# An antibody Fv against a bacterial glyoxalase-family protein, mutation by mutation

The target is a bacterial protein of the glyoxalase/bleomycin resistance protein/dioxygenase family. The site combines a loop rich in alanine and glutamine, strands bearing charged side chains, and part of a helix.

Target sequence: MKRFHIALAVANLDDSIADYSRRLGQPPSAIVPGKYAMWRTDLLNFSINETPAQAGQLRHVGFEDDSAAAYSSSVDVNGLEWELFSAAEQDARIVSTYGKAVRSTPL

Starting antibody Fv: VH: EVKLVESGGGLVKPGGSLKLSCAASGFTLSSFTLSWVRQTADKRLEWVASINLIGDAFYSGSVKGRFTISRDIARNILYLQMSSLRSEDTAMYYCARGKLGSSGLEHWGQGTLVTVSS VL: DVVVTQTPLSLPVSLGDQASISCRSSEVVYDLDFEIHLEWYLQKPGQSPKLLIYKGRLLNPGVPDRFSGSGSGTDFTLKISRVEAEDLGVYYCFDSKRIPMKFGGGTKLEIK

Predicted structure:
Amino acid sequence: MKRFHIALAVANLDDSIADYSRRLGQPPSAIVPGKYAMWRTDLLNFSINETPAQAGQLRHVGFEDDSAAAYSSSVDVNGLEWELFSAAEQDARIVSTYGKAVRSTPL
Amino acid sequence: EVKLVESGGGLVKPGGSLKLSCAASGFTLSSFTLSWVRQTADKRLEWVASINLIGDAFYSGSVKGRFTISRDIARNILYLQMSSLRSEDTAMYYCARGKLGSSGLEHWGQGTLVTVSS
Amino acid sequence: DVVVTQTPLSLPVSLGDQASISCRSSEVVYDLDFEIHLEWYLQKPGQSPKLLIYKGRLLNPGVPDRFSGSGSGTDFTLKISRVEAEDLGVYYCFDSKRIPMKFGGGTKLEIK
């Protein structure tokens, strides 16, 4: 399973969760209240961080890939960072960075 | 080519006002975070203000309430309206464009000098 | 407010030396996905600052690979493996994590 990853900075997490859930047709797969949300669709790993000074800015892109053994990244010719990680690694990093209170909203 | 050209600096008395302009070319202002950074004679750099992609403004404590950052998207110009100027505001004022995917300031103008003196 | 401390304030070198400049922020500068909000700039005499390193470790395009950035949490280091004449000037670190954003006091790299 391979998903394209997009990470975006947003001004207000709750407003963004409402808007992007409607556009993506599903609720977030993970939420850290006041800080972070992430959606996993069939083809997309879409994440947002509440960083108002940076709102609207692309943070990085990459691939979620089940065959990735560990997180890695590289920089393209334009200076944009591309990440490679597994879904399990991403889930573990969310918990280790923000602790508990990461919740998926069931469809 | 990305270019940033500051103007509007000069000599002003304490308590006075001045409006700086930053003419941008090679990119659309609404696609990047934009900032003003100043440099005093002792070479220290101070972040002054930023405006994000959606137009929200953020200020250092030293200028909040006295300075206003704004932008004219149609003309591709960033502004810094300065009021209640103090001698401590004397500096070279740079405008800077944020780097894609980062908080870094990738492109800087040449600066415009503001001198606040009686 | 965050306090950003650079050491040393002046770094005299001979051409070809290694150089190491330290930056410490009073608060952690990273976010989720190891997004690090610390940058390094070089200002050469008579010029505007130029971005060298972003996200604590990544070289801005066009920056030579003799430059490197490293660190974690609050402590960061810029290294130059072999100093060249074009590297002389004042280096600044920048904590861009939170408002107000803060520059370090600068480190002047100069010939002995």
């Amino acid at each position: 399973m391979k998903r394209f990853h997009i990470a975006l900075a947003v001004a207000n997490l709750d407003d963004s969760i409402a808007d992007y859930s409607r556009r993506l047709g599903q609720p977030p797969s993970a939420i850290v209240p006041g800080k972070y949300a992430m959606w996993r669709t069939d083809l997309l790993n879409f994440s947002i961080n509440e960083t108002p000074a940076q709102a609207g800015q692309l943070r990085h892109v990459g691939f979620e890939d089940d065959s990735a053994a560990a997180y890695s990244s590289s920089v393209d010719v334009n200076g944009l960072e591309w990440e490679l990680f597994s879904a399990a690694e991403q889930d573990a990093r969310i918990v280790s960075t923000y602790g508990k209170a990461v919740r998926s909203t069931p469809l | 080519e990305v270019k940033l050209v500051e103007s509007g600096g000069g000599l002003v008395k304490p308590g006075g006002s001045l409006k700086l302009s930053c003419a941008a070319s090679g990119f659309t202002l609404s696609s990047f975070t934009l900032s003003w950074v100043r440099q005093t004679a002792d070479k220290r750099l101070e972040w002054v203000a930023s405006i994000n992609l959606i137009g929200d403004a953020f200020y250092s404590g030293s200028v909040k309430g006295r300075f206003t950052i704004s932008r004219d998207i149609a003309r591709n110009i960033l502004y810094l309206q300065m009021s209640s100027l103090r001698s401590e505001d004397t500096a070279m004022y740079y405008c800077a464009r944020g780097k894609l995917g980062s908080s870094g300031l990738e492109h800087w103008g040449q600066g415009t000098l503001v001198t606040v003196s009686s | 407010d965050v306090v950003v401390t650079q050491t040393p304030l002046s770094l005299p070198v001979s051409l070809g030396d290694q150089a190491s400049i330290s930056c410490r922020s009073s608060e952690v500068v990273y976010d989720l996905d190891f997004e690090i909000h610390l940058e390094w700039y070089l200002q050469k005499p008579g010029q505007s600052p130029k971005l060298l390193i972003y996200k604590g470790r990544l070289l801005n395009p066009g920056v030579p690979d003799r430059f490197s950035g490293s660190g974690s949490g609050t402590d960061f280091t810029l290294k130059i493996s072999r100093v060249e004449a074009e590297d002389l000037g004042v280096y600044y670190c920048f904590d861009s994590k939170r408002i107000p954003m803060k520059f370090g006091g600068g480190t002047k790299l100069e010939i002995k």

All structures and binding effects described here come from computation, not measurement. Binder residues carry H: for the heavy chain or L: for the light chain, and target residues have no prefix. Numbering runs sequentially along each chain. Each mutant is compared with its parent, the best design so far.

In the starting model, the heavy chain follows the target loop from Pro52 to Leu58. CDR-L1 reaches the helix and sets L:Asp33 and L:Glu35 against Arg59, while L:Lys55 and L:Arg57 in CDR-L2 pair with Glu81.

## H:Asn52→Val

When H:Asn52→Val is introduced into the parent, predicted binding declines. The asparagine, in CDR-H2, hydrogen-bonds to the backbone of Pro52. Valine's side chain cannot make that bond, which may explain the loss, but the mutant cannot be placed reliably enough to inspect its contacts. The parent stays.

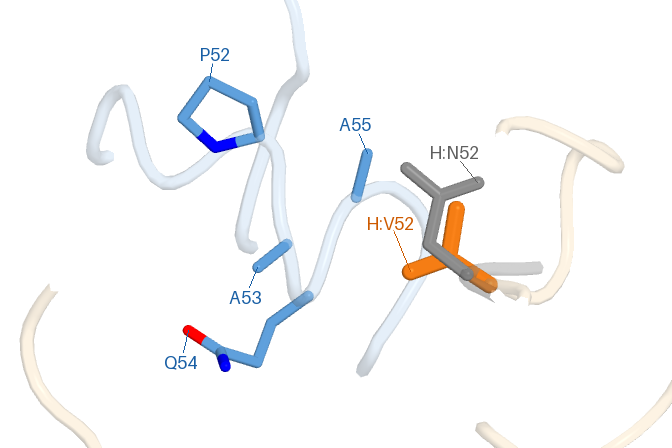
H:Asn52→Val beside Pro52 through Ala55, with the old side chain gray, the new one orange and target residues blue. The close-ups each come from a single predicted structure, whose polar contacts are dashed; a bond that most other predictions lack is treated as absent in the text.

## H:Ser103→Pro

Consider H:Ser103→Pro, which tends to leave predicted binding alone. This CDR-H3 serine only grazes Gln54, whereas the proline ring rests against it. The loop apparently tolerates a more rigid residue, but the added contact brings no clear benefit, and serine is kept.

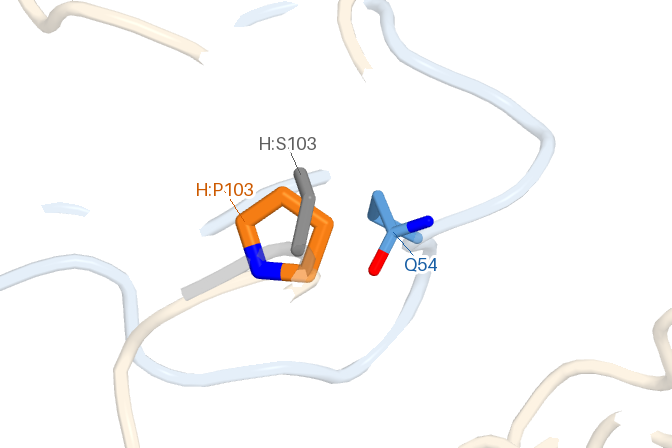
H:Ser103→Pro next to Gln54.

## H:Ser102→Ala and L:Asp33→Asn

With H:Ser102→Ala and L:Asp33→Asn, the modelled association seems to hold. The CDR-H3 residue bonds to Gln57 through its backbone, so alanine can do the same job. In CDR-L1, the neutral asparagine gives up the salt bridge to Arg59 and the packing against His60, and merely brushes Tyr36, Ser47 and His60. A new hydrogen bond from the L:Leu32 backbone to Tyr98 may compensate. Neither mutation is carried forward.

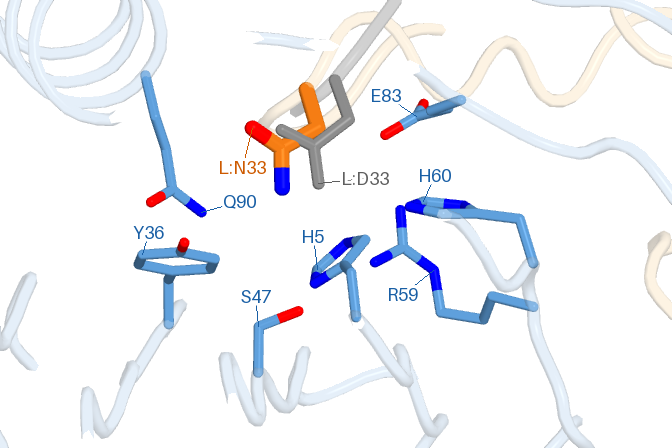
L:Asp33→Asn among target residues including Tyr36, Ser47, Arg59 and His60.

## H:Ser103→Gln and L:Asp33→Arg

For H:Ser103→Gln with L:Asp33→Arg, predicted binding is lower. The first mutation lengthens a side chain near Gln54, and the second turns an acidic partner of Arg59 into a positive one. Repulsion is a plausible cause, but the mutant's placement is uncertain and the two effects cannot be separated. Both are dropped.

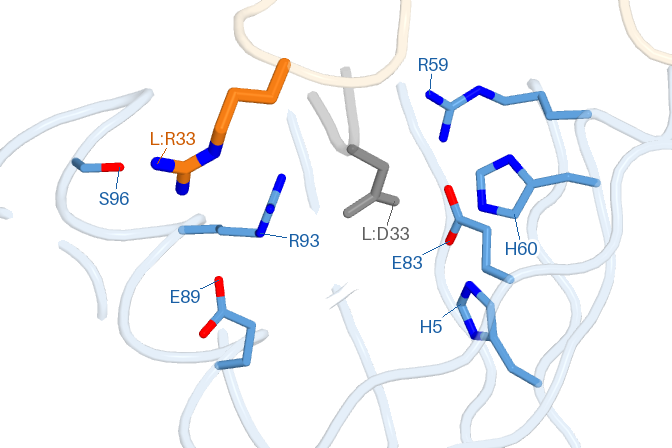
L:Asp33→Arg laid onto the parent's pose, with Arg59, His60, Glu83 and Arg93 among the residues drawn.

## L:Leu32→Val

The L:Leu32→Val mutant is predicted to outperform the parent. Leucine at this CDR-L1 position lies against Tyr36, Thr97 and Tyr98. Valine keeps both tyrosines, adds Ile94, and hydrogen-bonds to Thr97 through its backbone, although neighbouring L:Asp33 stops packing against His60. The shorter hydrophobic side chain probably lets the loop settle more snugly against the helix. This mutant becomes the parent.

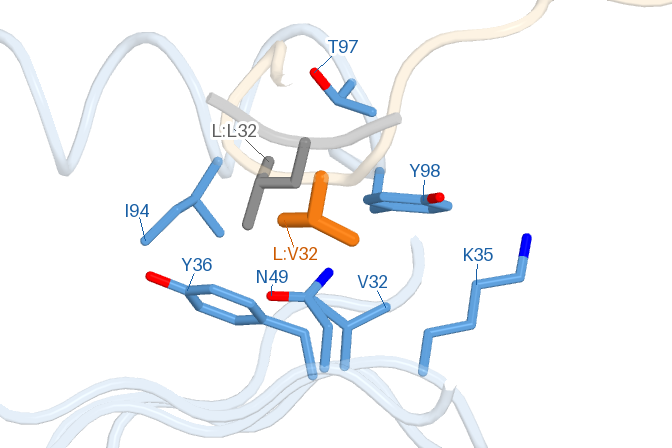
L:Leu32→Val with nearby Tyr36, Ile94, Thr97 and Tyr98.

## H:Phe58→Thr

In the H:Phe58→Thr mutant, computed binding is diminished. The CDR-H2 phenylalanine covers Pro52 and Ala53, while threonine reaches only Pro52. Elsewhere, H:Asn52 and H:Leu53 gain contacts with Ala55, and L:Leu58 loses its packing against Glu81. Aromatic rings sit well on proline, and a small polar side chain is likely a poor substitute. Phenylalanine stays.

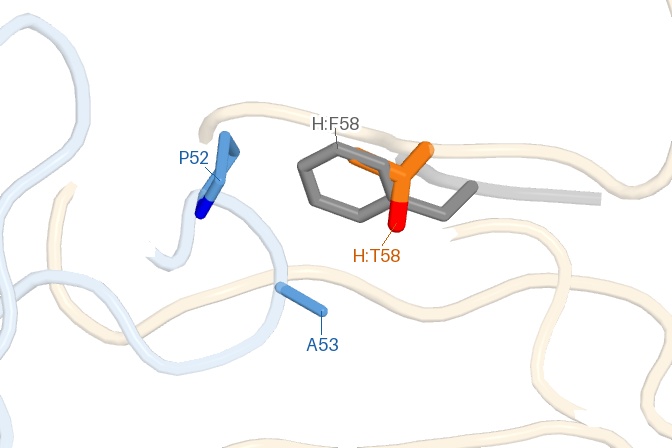
H:Phe58→Thr beside Pro52 and Ala53.

## H:Gly101→Asn

When H:Gly101→Asn is introduced, predicted binding holds steady. This CDR-H3 glycine forms a backbone-to-backbone hydrogen bond with target Leu58. Asparagine loses it and leans on Leu80 instead. The exchange looks roughly even, and the parent is unchanged.

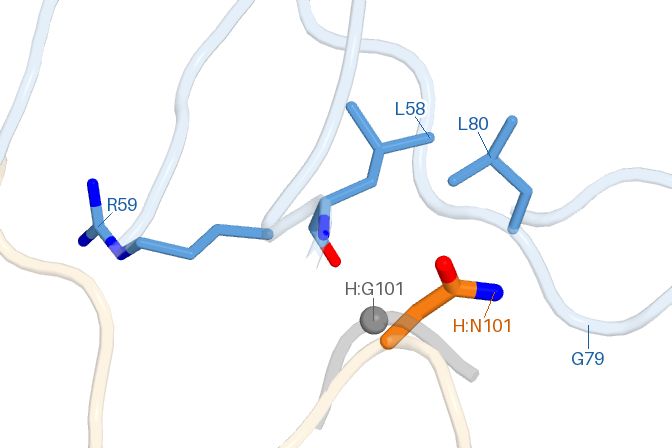
H:Gly101→Asn near target Leu58, Arg59, Gly79 and Leu80.

## H:Ser103→Gly and L:Val32→Leu

Consider H:Ser103→Gly with L:Val32→Leu, a pair that greatly worsens predicted binding. In this parent H:Ser103 packs against Gln54, a contact that glycine all but loses. The restored leucine touches target Val32, Tyr36, Ile94, Thr97 and Tyr98 but lacks valine's backbone bond to Thr97. The bond from H:Ser102 to Gln57 also disappears, while new contacts form at Ala53 and Ser47.

Undoing the valine probably accounts for part of the drop, and a more flexible CDR-H3 may add to it. Neither mutation is kept.

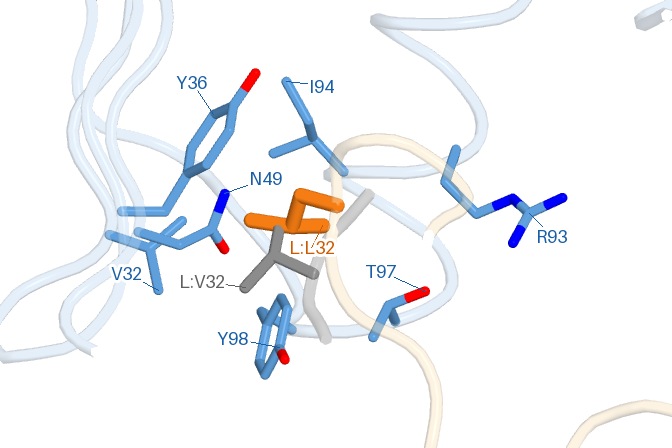
L:Val32→Leu among target residues including Val32, Tyr36, Ile94, Thr97 and Tyr98.

## L:Asp31→Asn

With L:Asp31→Asn, the modelled association seems to deteriorate. In the current parent, this CDR-L1 aspartate lies against Asn49 and forms a salt bridge with Arg59. Asparagine keeps the first contact and loses the second. Because the two side chains are nearly the same shape, the missing charge is the likely cause. Aspartate is retained.

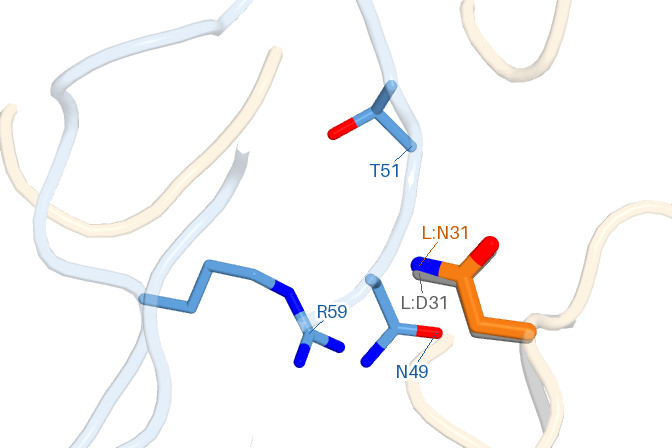
L:Asp31→Asn near Asn49, Thr51 and Arg59.

## H:Asp56→Leu and L:Met101→Trp

For H:Asp56→Leu with L:Met101→Trp, computed binding is lower. The CDR-H2 position only skims Ala11 with either side chain. In CDR-L3, tryptophan packs against Ala53 and Gln54, which methionine scarcely reaches, and H:Thr33 and H:Asn52 also gain contacts with Ala53. These added contacts do not explain the decline, and the pair is set aside.

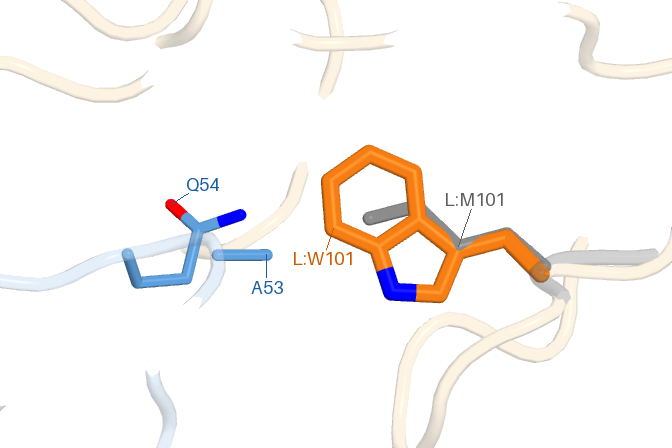
L:Met101→Trp beside Ala53 and Gln54.

## L:Ile99→Val

Set against the parent, L:Ile99→Val comes out ahead in predicted binding. The CDR-L3 isoleucine rests on Ala53, whereas valine, one carbon smaller, hardly meets it. The trim might relieve crowding beside the target loop, but the contacts themselves give no reason for the gain. This mutant becomes the parent.

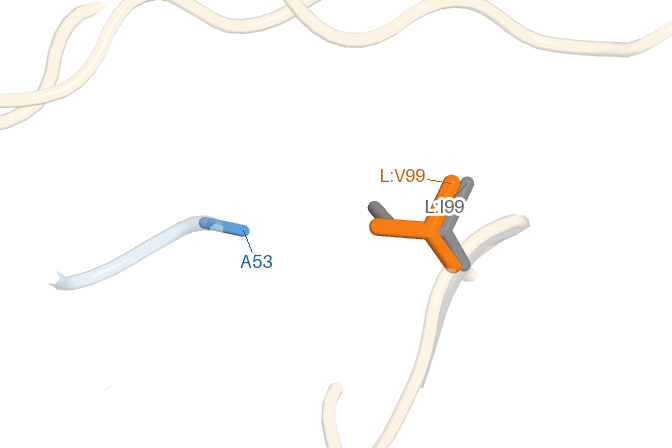
L:Ile99→Val next to Ala53.

## H:Thr33→Ile and L:Ser96→Asp

In the mutant combining H:Thr33→Ile and L:Ser96→Asp, predicted binding is enhanced. In CDR-H1, threonine's hydrogen bond to Gln57 gives way to isoleucine packing against Gln54. The CDR-L3 serine has no lasting target contact, and aspartate just reaches Gln54. The H:Lys99 backbone regains a bond to Gln57 seen in the starting model, while H:Leu53 comes off Gln57 and H:Gly101 loses its bond to target Leu58.

The binder may now fit better around Gln54, though neither mutation can be credited alone. Both pass into the new parent.

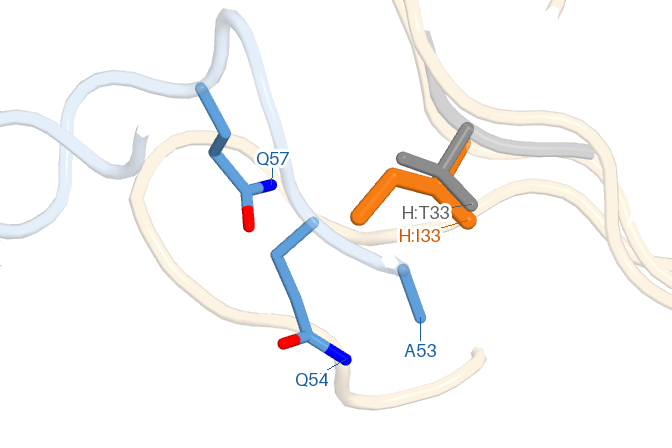
H:Thr33→Ile with Ala53, Gln54 and Gln57.

## H:Asn52→Ser

When H:Asn52→Ser enters this parent, binding is expected to hold steady. Serine loses the hydrogen bond to the Pro52 backbone and sits only lightly against Pro52, Ala53 and Ala55. Meanwhile H:Leu53 gains packing with Gln57, H:Ile54 with Ala55, and L:Asp31 with Asn49. A small polar residue thus seems acceptable, perhaps because other contacts make up the difference. The parent keeps asparagine.

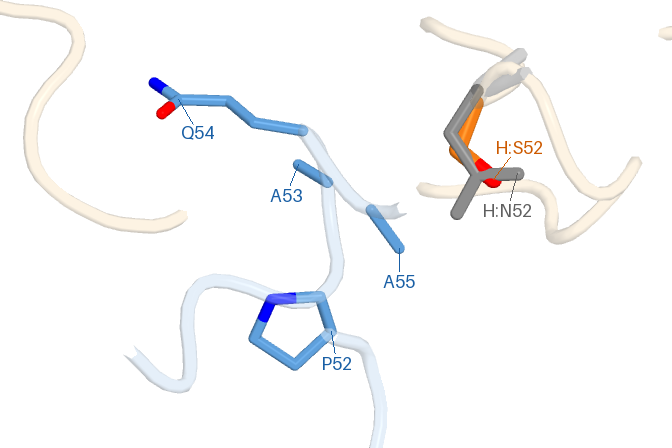
H:Asn52→Ser beside Pro52, Ala53, Gln54 and Ala55.

## H:Asn52→Leu and H:Ser103→Phe

Consider H:Asn52→Leu and H:Ser103→Phe, which together sharply worsen predicted binding. Two polar residues, one bonded to the Pro52 backbone and one resting on Gln54, become bulkier and hydrophobic. No dependable bound arrangement emerges, so the new contacts are unknown. Lost hydrogen bonding and crowding of the target loop are both possible causes. The pair is discarded.

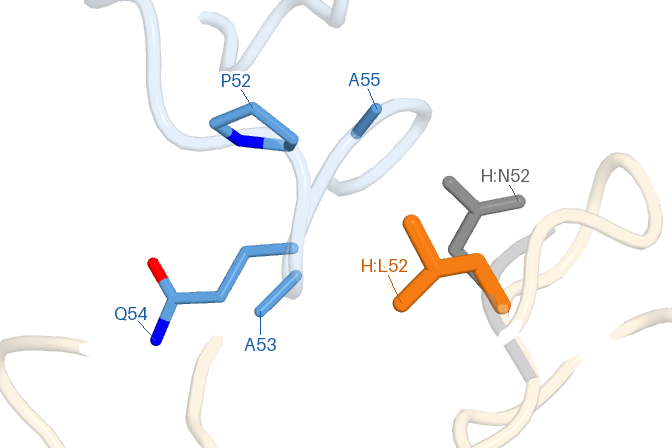
H:Asn52→Leu alongside the target loop from Pro52 to Ala55.

## H:Leu100→Val and L:Lys55→Arg

With H:Leu100→Val and L:Lys55→Arg, the modelled association seems to deteriorate severely. Valine in CDR-H3 grazes Asn78 and Gly79 just as leucine does. Arginine in CDR-L2 keeps lysine's hydrogen bond to the Arg59 backbone and its salt bridge with Glu81, and adds packing against Glu81. Even the close approach of like charges between L:Glu35 and Glu81 disappears.

Nothing in these contacts accounts for so large a loss, which shows that conservative-looking mutations still need testing. Neither is carried forward.

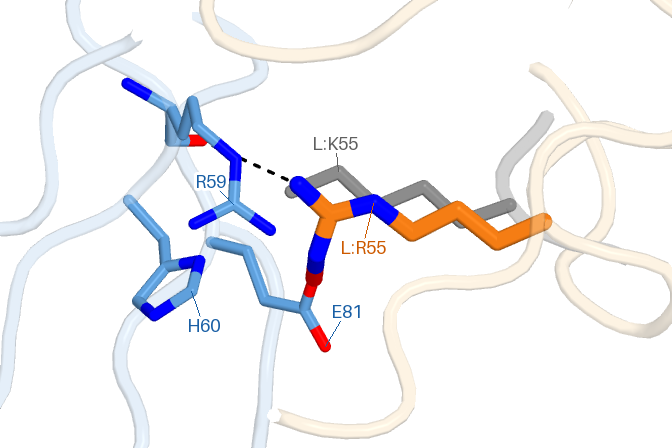
L:Lys55→Arg with Arg59, His60 and Glu81.

## H:Asn52→Gly

For H:Asn52→Gly, predicted binding is lower. Glycine gives up the bond to Pro52 and only brushes Ala53. As in the serine mutant, H:Leu53 gains packing with Gln57 and L:Asp31 with Asn49, but here H:Leu53 also loses its backbone-to-backbone bond with Ala55. Removing the side chain altogether may leave CDR-H2 too loose to hold that bond. Asparagine stays.

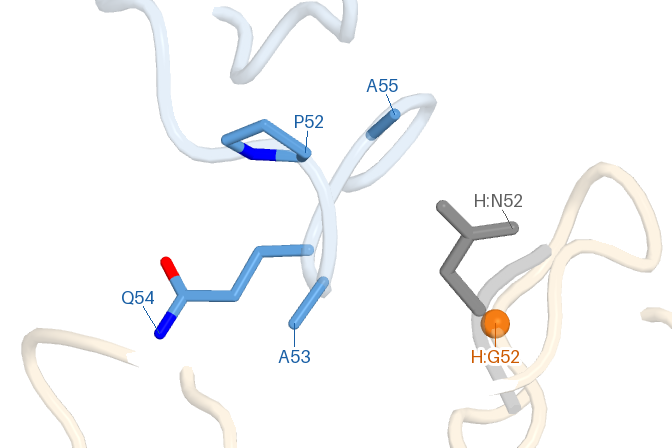
H:Asn52→Gly near Pro52, Ala53, Gln54 and Ala55.

## L:Asp31→Asn and L:Lys97→Phe

The combination of L:Asp31→Asn and L:Lys97→Phe is predicted to underperform the parent. L:Asp31 now makes only glancing contacts, including one with Arg59, and asparagine settles against Asn49. In CDR-L3, phenylalanine just reaches Thr51, where lysine has no persistent contact. The H:Leu53 bond to Ala55 and the packing of H:Ser103 against Gln54 are both lost.

The result agrees with the earlier single mutation of L:Asp31, although phenylalanine may contribute. Both mutations are dropped.

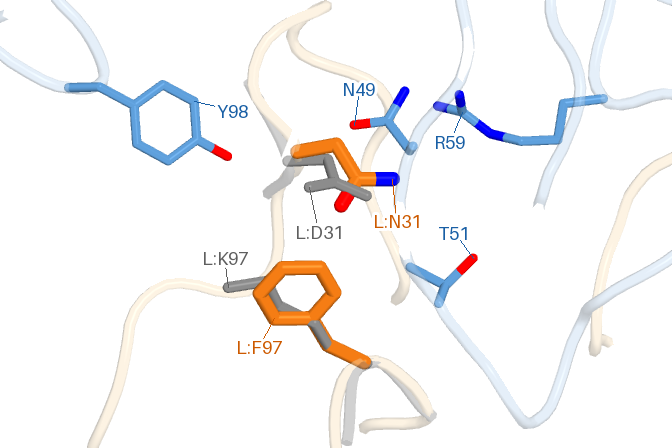
L:Asp31→Asn and L:Lys97→Phe near Asn49, Thr51, Arg59 and Tyr98.

## H:Leu53→Trp and H:Leu100→His

In the mutant carrying H:Leu53→Trp and H:Leu100→His, computed binding is greatly diminished. Tryptophan in CDR-H2 keeps the backbone bond to Ala55 and extends leucine's packing from Gly56 to Ala55 and Gln57. Histidine in CDR-H3 skims target Leu58 and Gly79 in place of Asn78 and Gly79. H:Ile33 also gains contact with Gln57, and L:Asp31 with Asn49.

The contacts leave the drop unexplained. Both mutants that replace H:Leu100 fare very poorly, but each carries a second mutation, so its importance remains a suspicion. The parent stays.

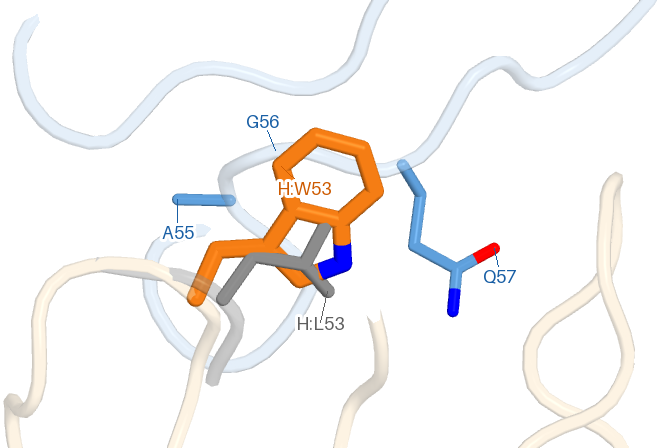
H:Leu53→Trp beside Ala55, Gly56 and Gln57.

## The resulting design

The best design carries L:Leu32→Val, L:Ile99→Val, H:Thr33→Ile and L:Ser96→Asp. It is predicted to bind far better than the starting Fv, and its interface is modelled with moderate confidence.

Final sequence: VH: EVKLVESGGGLVKPGGSLKLSCAASGFTLSSFILSWVRQTADKRLEWVASINLIGDAFYSGSVKGRFTISRDIARNILYLQMSSLRSEDTAMYYCARGKLGSSGLEHWGQGTLVTVSS VL: DVVVTQTPLSLPVSLGDQASISCRSSEVVYDVDFEIHLEWYLQKPGQSPKLLIYKGRLLNPGVPDRFSGSGSGTDFTLKISRVEAEDLGVYYCFDDKRVPMKFGGGTKLEIK

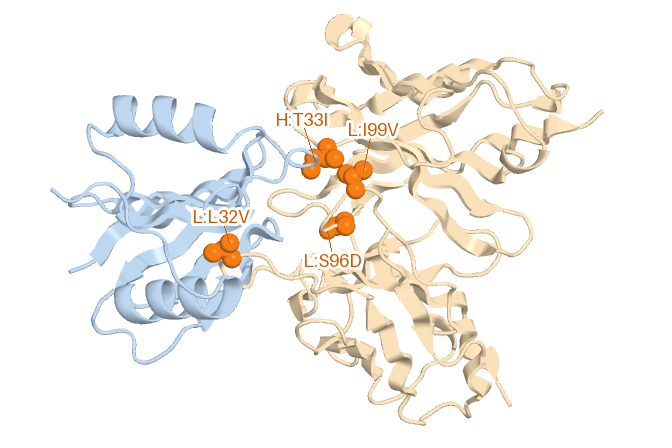
The whole final complex, with the target pale blue, the binder pale orange and side chains that differ from the start as orange spheres.

## What this target wants from a binder

At the patch formed by Tyr36, Ile94 and Tyr98, the predictions favor a compact hydrophobic residue, L:Val32, whose backbone can also bond to Thr97. Beside it, L:Tyr30 rests on Thr97 and L:Phe34 on Arg93, though neither is tested by mutation.

Across the strands, they favor complementary charges. L:Asp31, L:Asp33 and L:Glu35 lie near Arg59, while L:Lys55 and L:Arg57 pair with Glu81. The case for an acid is clearest at L:Asp31. L:Asp33 tolerates a neutral replacement in one double mutant, whereas a pair that reverses its charge does worse.

Along the target loop, they favor aromatic H:Phe58 over Pro52, a small polar residue such as H:Asn52 or serine in its place, and the smaller L:Val99 near Ala53. H:Ile33 and L:Asp96 are favored as a pair near Gln54. Backbone hydrogen bonds from H:Leu53, H:Lys99 and H:Ser102 complete this part of the modelled interface.

The predictions argue against valine or glycine in place of H:Asn52, threonine in place of H:Phe58, and neutralizing L:Asp31. They also counsel caution in replacing H:Leu100 or L:Lys55 and in adding bulk. Every double mutant that introduces phenylalanine or tryptophan is predicted to bind less well, even when the new ring touches more of the target.